Client: What is the target, and where is the site?

Consultant: It is an orphan protein from Pseudoalteromonas, possibly just one domain of it. The site is mostly helical, with some loop residues, and mixes charged and hydrophobic side chains.

Client: Here is the target sequence: MSNEKQIIAEVAKFSDLNAAFKAVEANIVELGEERVSWDGDTSQEAVIKNKRLVEYYNKQRLQLLELEPSLAESSVIN

The starting antibody Fv is: VH: QVQLTESGPGLVAPSQSLSITCTVSGFSLTSSEIHWVRQPPGKGLEWLVVIGSGGNKHYNSALKSRLSISKDNSKSQVFLKMNSLQTDDTAMYYCARIGKPNYWGQGTTLTVSS VL: DIELTQSPATLSVTPGDSVSLSCRASQSTFSFLHWYQQKSHESPRLLIKYGFARVSGIPSRFSGSGSGTDFTLSINSVETEDFGMYFCQQDWYIPLTFGGGTKLEIK

Here is the predicted structure of the unmutated complex.
Amino acid sequence: MSNEKQIIAEVAKFSDLNAAFKAVEANIVELGEERVSWDGDTSQEAVIKNKRLVEYYNKQRLQLLELEPSLAESSVIN
Amino acid sequence: QVQLTESGPGLVAPSQSLSITCTVSGFSLTSSEIHWVRQPPGKGLEWLVVIGSGGNKHYNSALKSRLSISKDNSKSQVFLKMNSLQTDDTAMYYCARIGKPNYWGQGTTLTVSS
Amino acid sequence: DIELTQSPATLSVTPGDSVSLSCRASQSTFSFLHWYQQKSHESPRLLIKYGFARVSGIPSRFSGSGSGTDFTLSINSVETEDFGMYFCQQDWYIPLTFGGGTKLEIK
């Protein structure tokens, strides 16, 4: 009972996992492409904030890849 | 059409100073940073300095004492100066916009030789 | 400074072979690691951003993987136009740093 329900739940999560993975990759690219100014507000806070957000999404991406490594086969940037 | 074009003296004697100009077109220096990167013959790339859209500057600390960077937004030009040249400063010098979008000039060769 | 160590230094292959190039960082770059190609007498050309994201216009035979300190550039079925130098570059920390490169050459 519990093993079969766990397998069914993980198959359903795989469907959501692909959508989540694509969203996470899009967030990494969007935030990484958003330039923190090299000018006077290159304060530690401004530069670190954007890079910390990319770091947060990168950790989520890695967690999704641990669940399903084949997700990486669809990684493409436009 | 985005272009970055480096121009410099080509050959300089040791102990003298280098001045290289990067002329950009297809974007404004008021909306973008410009980096300088060099590559000794047959070797890898070494990042030197960046000047931001508002004029703030960040230097490679190993070279900071010999480098200066400035720009003229109205002429679309960025200027790199390096003092106390030695033979190991011989390299291809590139100006580049690194990031979004990524554009590199064709580079200009500096040879430091007596 | 974050030091980037690329291996192998040289990779000799025949067109049609598939290859992997390694870049290892002295400390975590998280996903701030990018790959460039440089052909003889040309400027560097950006291939992959953020360890995984292929730049628009780059052939699909190029792909990137890894994060943190260990990154791989893969070329599936090398074509004659792919021979040249490949560099990794990080921008997590100033100064920006480049790896020493891997030369991809025809066997």

Consultant: Numbering runs sequentially along each chain. Every structure and binding effect here is computed rather than measured.

Client: The first step mutates N to I at heavy position 56 and Y to W at light 50. What happens?

Consultant: Heavy N56 rests against target D39, while light Y50 covers target I28, V29 and G32 and hydrogen-bonds to G32 and E33. Predicted affinity is far lower, with no reliable pose. Losing the tyrosine hydroxyl may contribute.

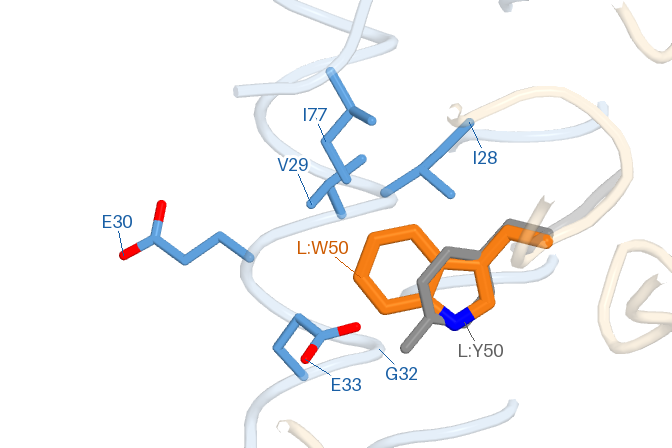
Light Y50W overlaid on the earlier pose near target I28, G32 and E33, with old side chains gray, new ones orange and target residues blue. In every panel, a dashed line is a polar contact in that particular model; only those that persist from model to model count as bonds in the text.

Client: What about S to N at heavy 53 and G to D at heavy 54?

Consultant: Both originals hydrogen-bond to target D39. The pair is predicted to be harmless, without a gain, and is not kept. Heavy N53 only grazes D39 and heavy D54 puts a like charge beside it, so those bonds seem dispensable.

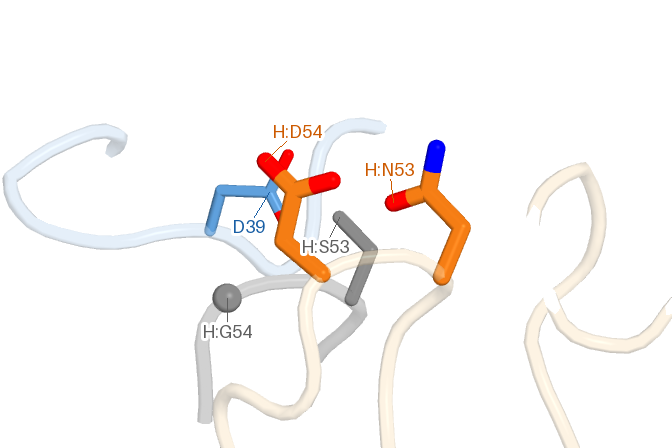
Heavy S53N and G54D beside target D39.

Client: And Y to F at light 93, with L to I at light 96?

Consultant: Light Y93 brushes target K51, and light L96 lies against target W38. These conservative mutations are predicted to be very harmful, leaving no credible pose. The contacts offer no clear explanation.

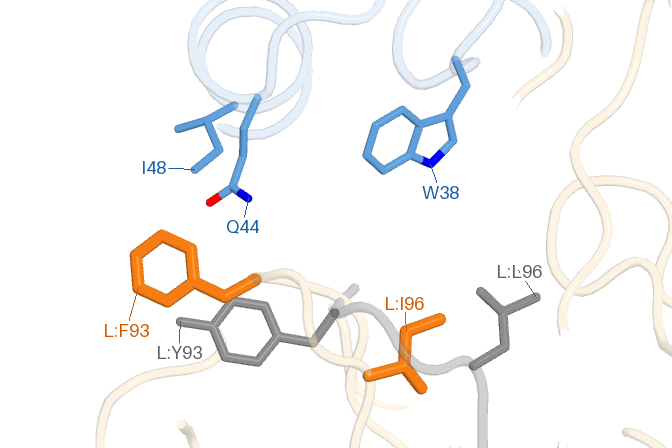
Light Y93F and L96I with target W38, Q44 and I48.

Client: Next, G to L at heavy 99 and S to V at light 56?

Consultant: Heavy G99 hardly reaches target R35, and light S56 skims target I77 and N78. Predicted affinity is higher, so this becomes the working design. Heavy L99 meets target V36 and light V56 meets target N78, plausibly burying more surface. Heavy K100 also gains a backbone hydrogen bond to target E33.

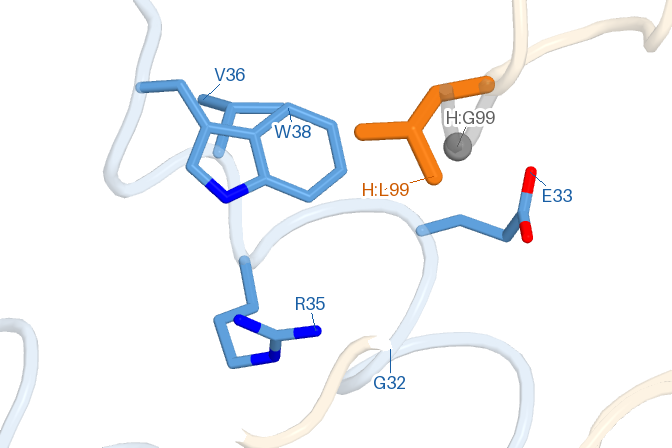
Heavy G99L near target E33, R35 and V36.

Client: How about K to R at heavy 100 and F to D at light 52?

Consultant: Heavy K100 contacts target E33, and light F52 sits on target E25, I28, V29 and R61. The mutations are predicted to be severely harmful, and no dependable pose emerges. Aspartate probably suits that partly hydrophobic patch poorly, though the arginine could also matter.

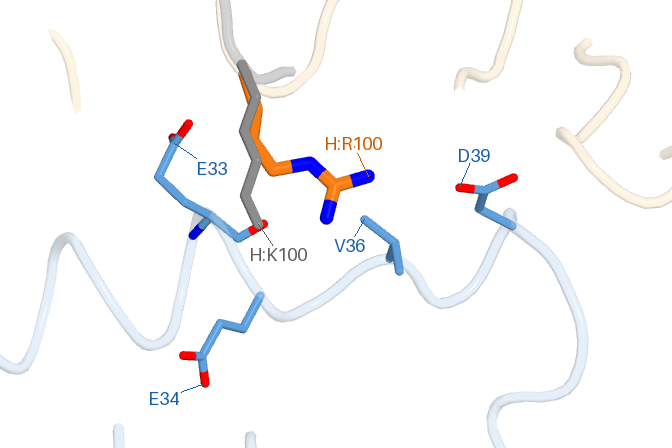
Heavy K100R overlaid on the earlier pose near target E33 and E34.

Client: What of R to V at light 54 and W to D at light 92?

Consultant: Light R54 grazes target V76 and I77; light W92 spans target K51, V54 and E55. Predicted affinity is lower. Light V54 settles against target V76 and light D92 forms a salt bridge with target K51, which apparently cannot replace the broad ring contact.

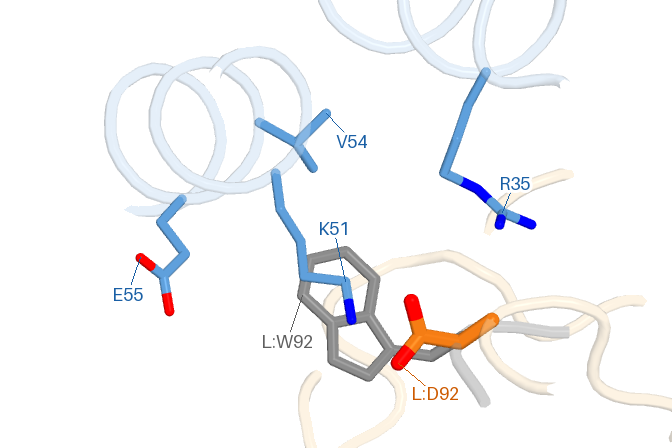
Light W92D with target K51, V54 and E55.

Client: Then S to K at light 31 and D to Y at light 91?

Consultant: Light S31 lies at the edge of target I28, V54 and N58, and light D91 forms a salt bridge with target R35. Predicted affinity falls sharply, with no trustworthy pose. Removing that charge pair is a plausible cause.

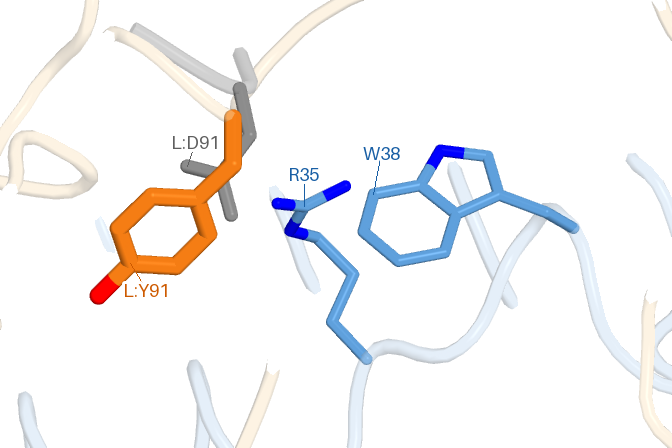
Light D91Y overlaid on the earlier pose near target R35 and W38.

Client: Suppose we mutate E to K at heavy 33 and V to T at light 56?

Consultant: Heavy E33 leans on target W38, and light V56 on target N78. The step is predicted to be about neutral, so the working design stands. Each new residue hydrogen-bonds to its partner's backbone, perhaps offset by heavy H58 and light W92 losing contacts.

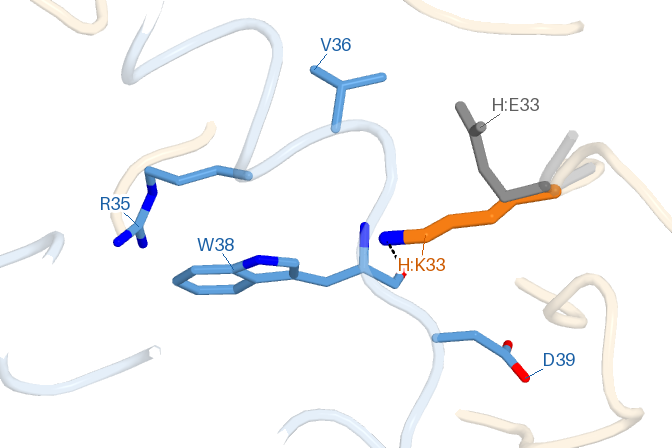
Heavy E33K near target R35 and W38.

Client: And G to K at heavy 52, with K to Y at heavy 100?

Consultant: Heavy G52 just reaches target W38 and D39, while heavy K100 holds target E33. This is predicted to be very harmful, and the pose becomes uncertain. Tyrosine removes a positive charge beside acidic residues, which may be part of the cost.

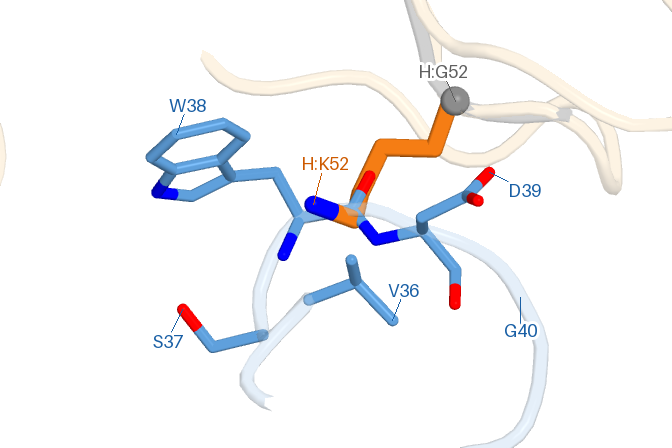
Heavy G52K overlaid on the earlier pose near target W38, D39 and G40.

Client: What about Y to M at light 50 and W to I at light 92?

Consultant: Light Y50 now covers target V29, G32 and E33, hydrogen-bonding to E33; light W92 spans target K51, V54 and E55. Predicted affinity drops. Light M50 touches target I28, G32 and V54, and light I92 shifts toward target R35 and V47 while keeping K51. Aliphatic chains seem poor substitutes for these rings.

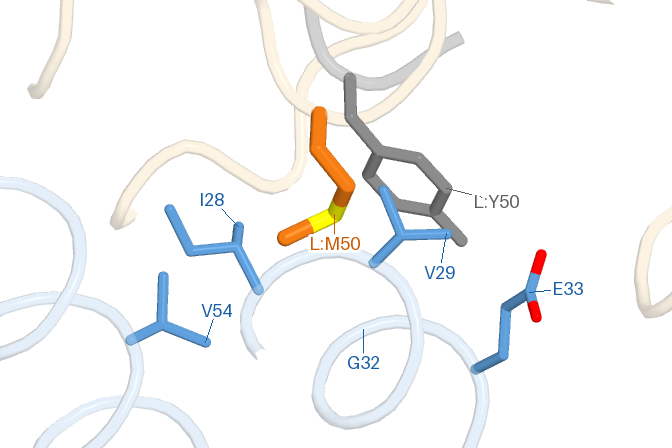
Light Y50M with target I28, G32, E33 and V54.

Client: And Y to M at light 50 with R to I at light 54?

Consultant: The tyrosine bonds to target E33, and the arginine skims target V76 and I77. The pair is predicted to be harmful. Light I54 stays peripheral, while light M50 contacts target I28 and G32 without hydrogen bonds. Both methionine variants lose the bonds to E33, suggesting that they matter.

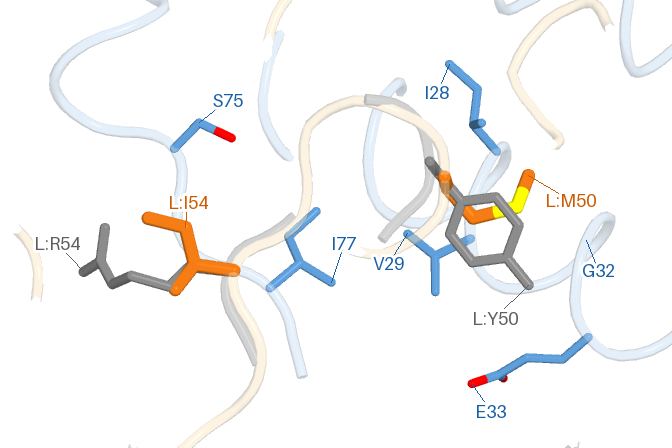
Light Y50M and R54I near target I28, G32, E33 and I77.

Client: How do K to N at light 49 and F to H at light 52 fare?

Consultant: Light K49, a framework residue, forms a salt bridge with target E33, and light F52 covers the patch around target I28 and V29. Predicted affinity is much lower, with no convincing pose. Losing either the charge or the nonpolar ring could explain it.

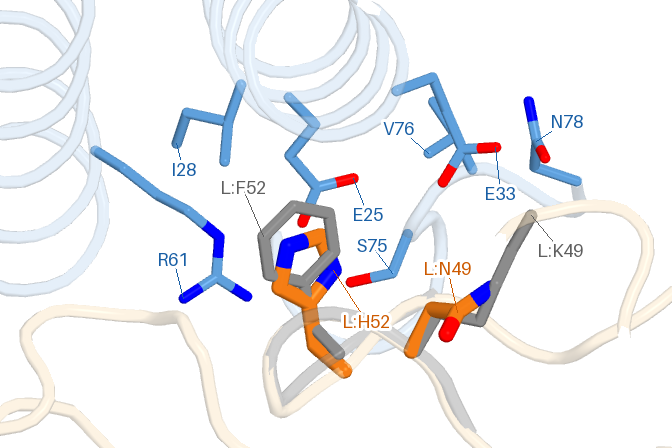
Light F52H and K49N overlaid on the earlier pose near target I28, E33 and R61.

Client: Next, S to N at light 31 and L to F at light 96?

Consultant: Light S31 brushes target I28, V54 and N58, and light L96 meets target W38. The step is predicted to be harmful. Light N31 remains marginal and light F96 still meets W38, so the contacts leave this unexplained.

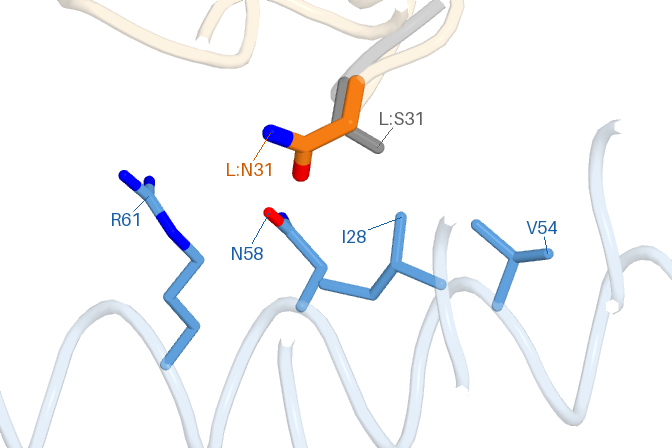
Light S31N near target I28, V54 and N58.

Client: What about K to R at heavy 100 and Y to D at light 50?

Consultant: Both originals engage target E33. Predicted affinity plunges, and no reliable pose remains. Aspartate would bring a like charge to that glutamate, although the arginine now features in two large predicted losses.

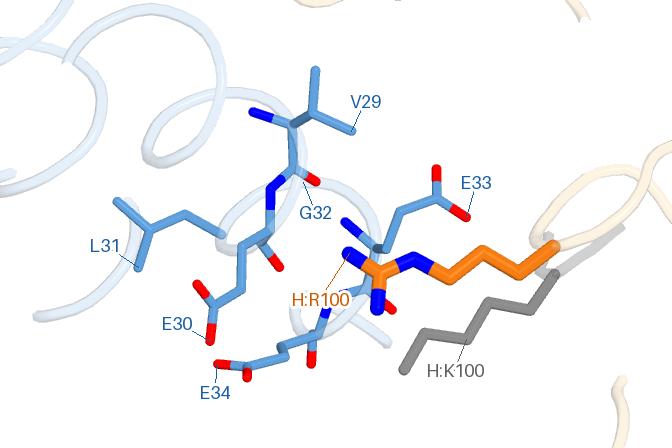
Heavy K100R overlaid on the earlier pose near target E30, E33 and E34.

Client: And F to I at light 30, with F to Y at light 32?

Consultant: Light F30 rests on target E55, and light F32 on target G32, R35 and V54. The mutations are predicted to be helpful, and both enter the working design. Light I30 adds target N58, while light Y32 keeps the ring contacts and hydrogen-bonds to the backbone of target G32. Either may help, as may a new salt bridge between heavy K100 and target E34.

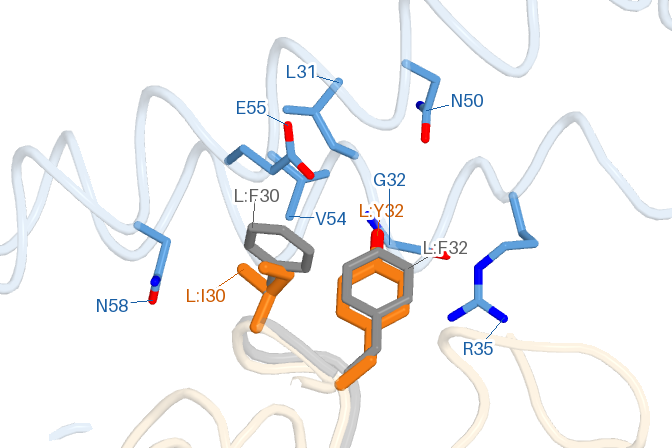
Light F32Y and F30I with target G32, V54, E55 and N58.

Client: What of G to D at heavy 52 and V to S at light 56?

Consultant: Heavy G52 grazes target W38 and D39, and light V56 lies against target I77 and N78. Predicted affinity is higher, and both are kept. Light S56 has no lasting contact, but heavy D52 hydrogen-bonds to the backbone of target G40. Heavy E33 gains a salt bridge with target R35, and heavy N56 a hydrogen bond to target D41. Together these may outweigh the like charge beside target D39.

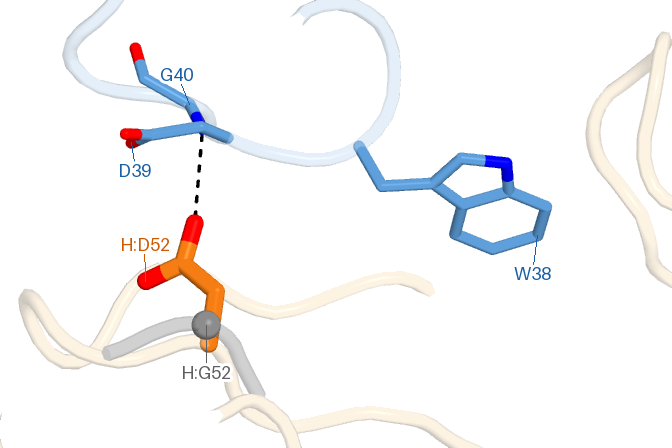
Heavy G52D near target W38, D39 and G40.

Client: Which design is best overall?

Consultant: That one, with a confident modelled interface and far higher predicted affinity than the start. It carries heavy D52 and L99 and light I30 and Y32, with light 56 back to serine.

Its sequence is: VH: QVQLTESGPGLVAPSQSLSITCTVSGFSLTSSEIHWVRQPPGKGLEWLVVIDSGGNKHYNSALKSRLSISKDNSKSQVFLKMNSLQTDDTAMYYCARILKPNYWGQGTTLTVSS VL: DIELTQSPATLSVTPGDSVSLSCRASQSTISYLHWYQQKSHESPRLLIKYGFARVSGIPSRFSGSGSGTDFTLSINSVETEDFGMYFCQQDWYIPLTFGGGTKLEIK

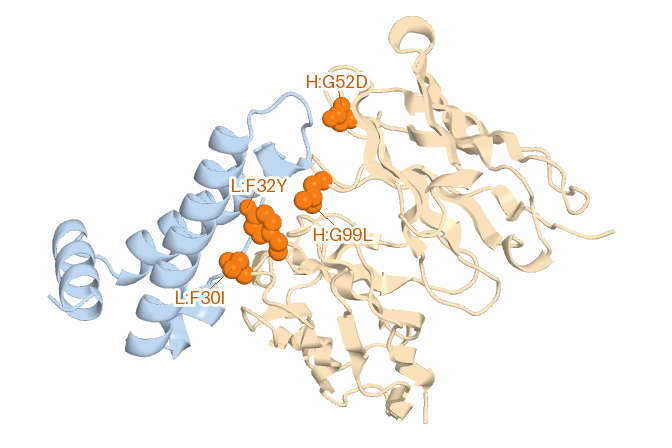
The final complex, with the target pale blue, the binder pale orange and side chains differing from the start as orange spheres.

Client: So what does this target want from a binder?

Consultant: Mutations come in pairs, so individual roles are inferred. The predictions favor aromatic rings on the target's helices: tyrosines at light 32 and 50 to hydrogen-bond around target G32 and E33, phenylalanine at light 52 over target I28 and V29, and tryptophan at light 92 across target K51, V54 and E55.

They also favor lysines at light 49 and heavy 100 beside target E33, and aspartate at light 91 against target R35. Heavy H35 and V50 and light I94 and L96 surround target W38, while heavy L99 and light I30 add packing and heavy D52 and N56 hydrogen-bond to the neighboring target loop.

Avoid replacing the rings at light 50, 52 and 92 with acidic or aliphatic side chains, or removing the lysines and light D91. Even similar residues look risky at heavy 100 and light 96.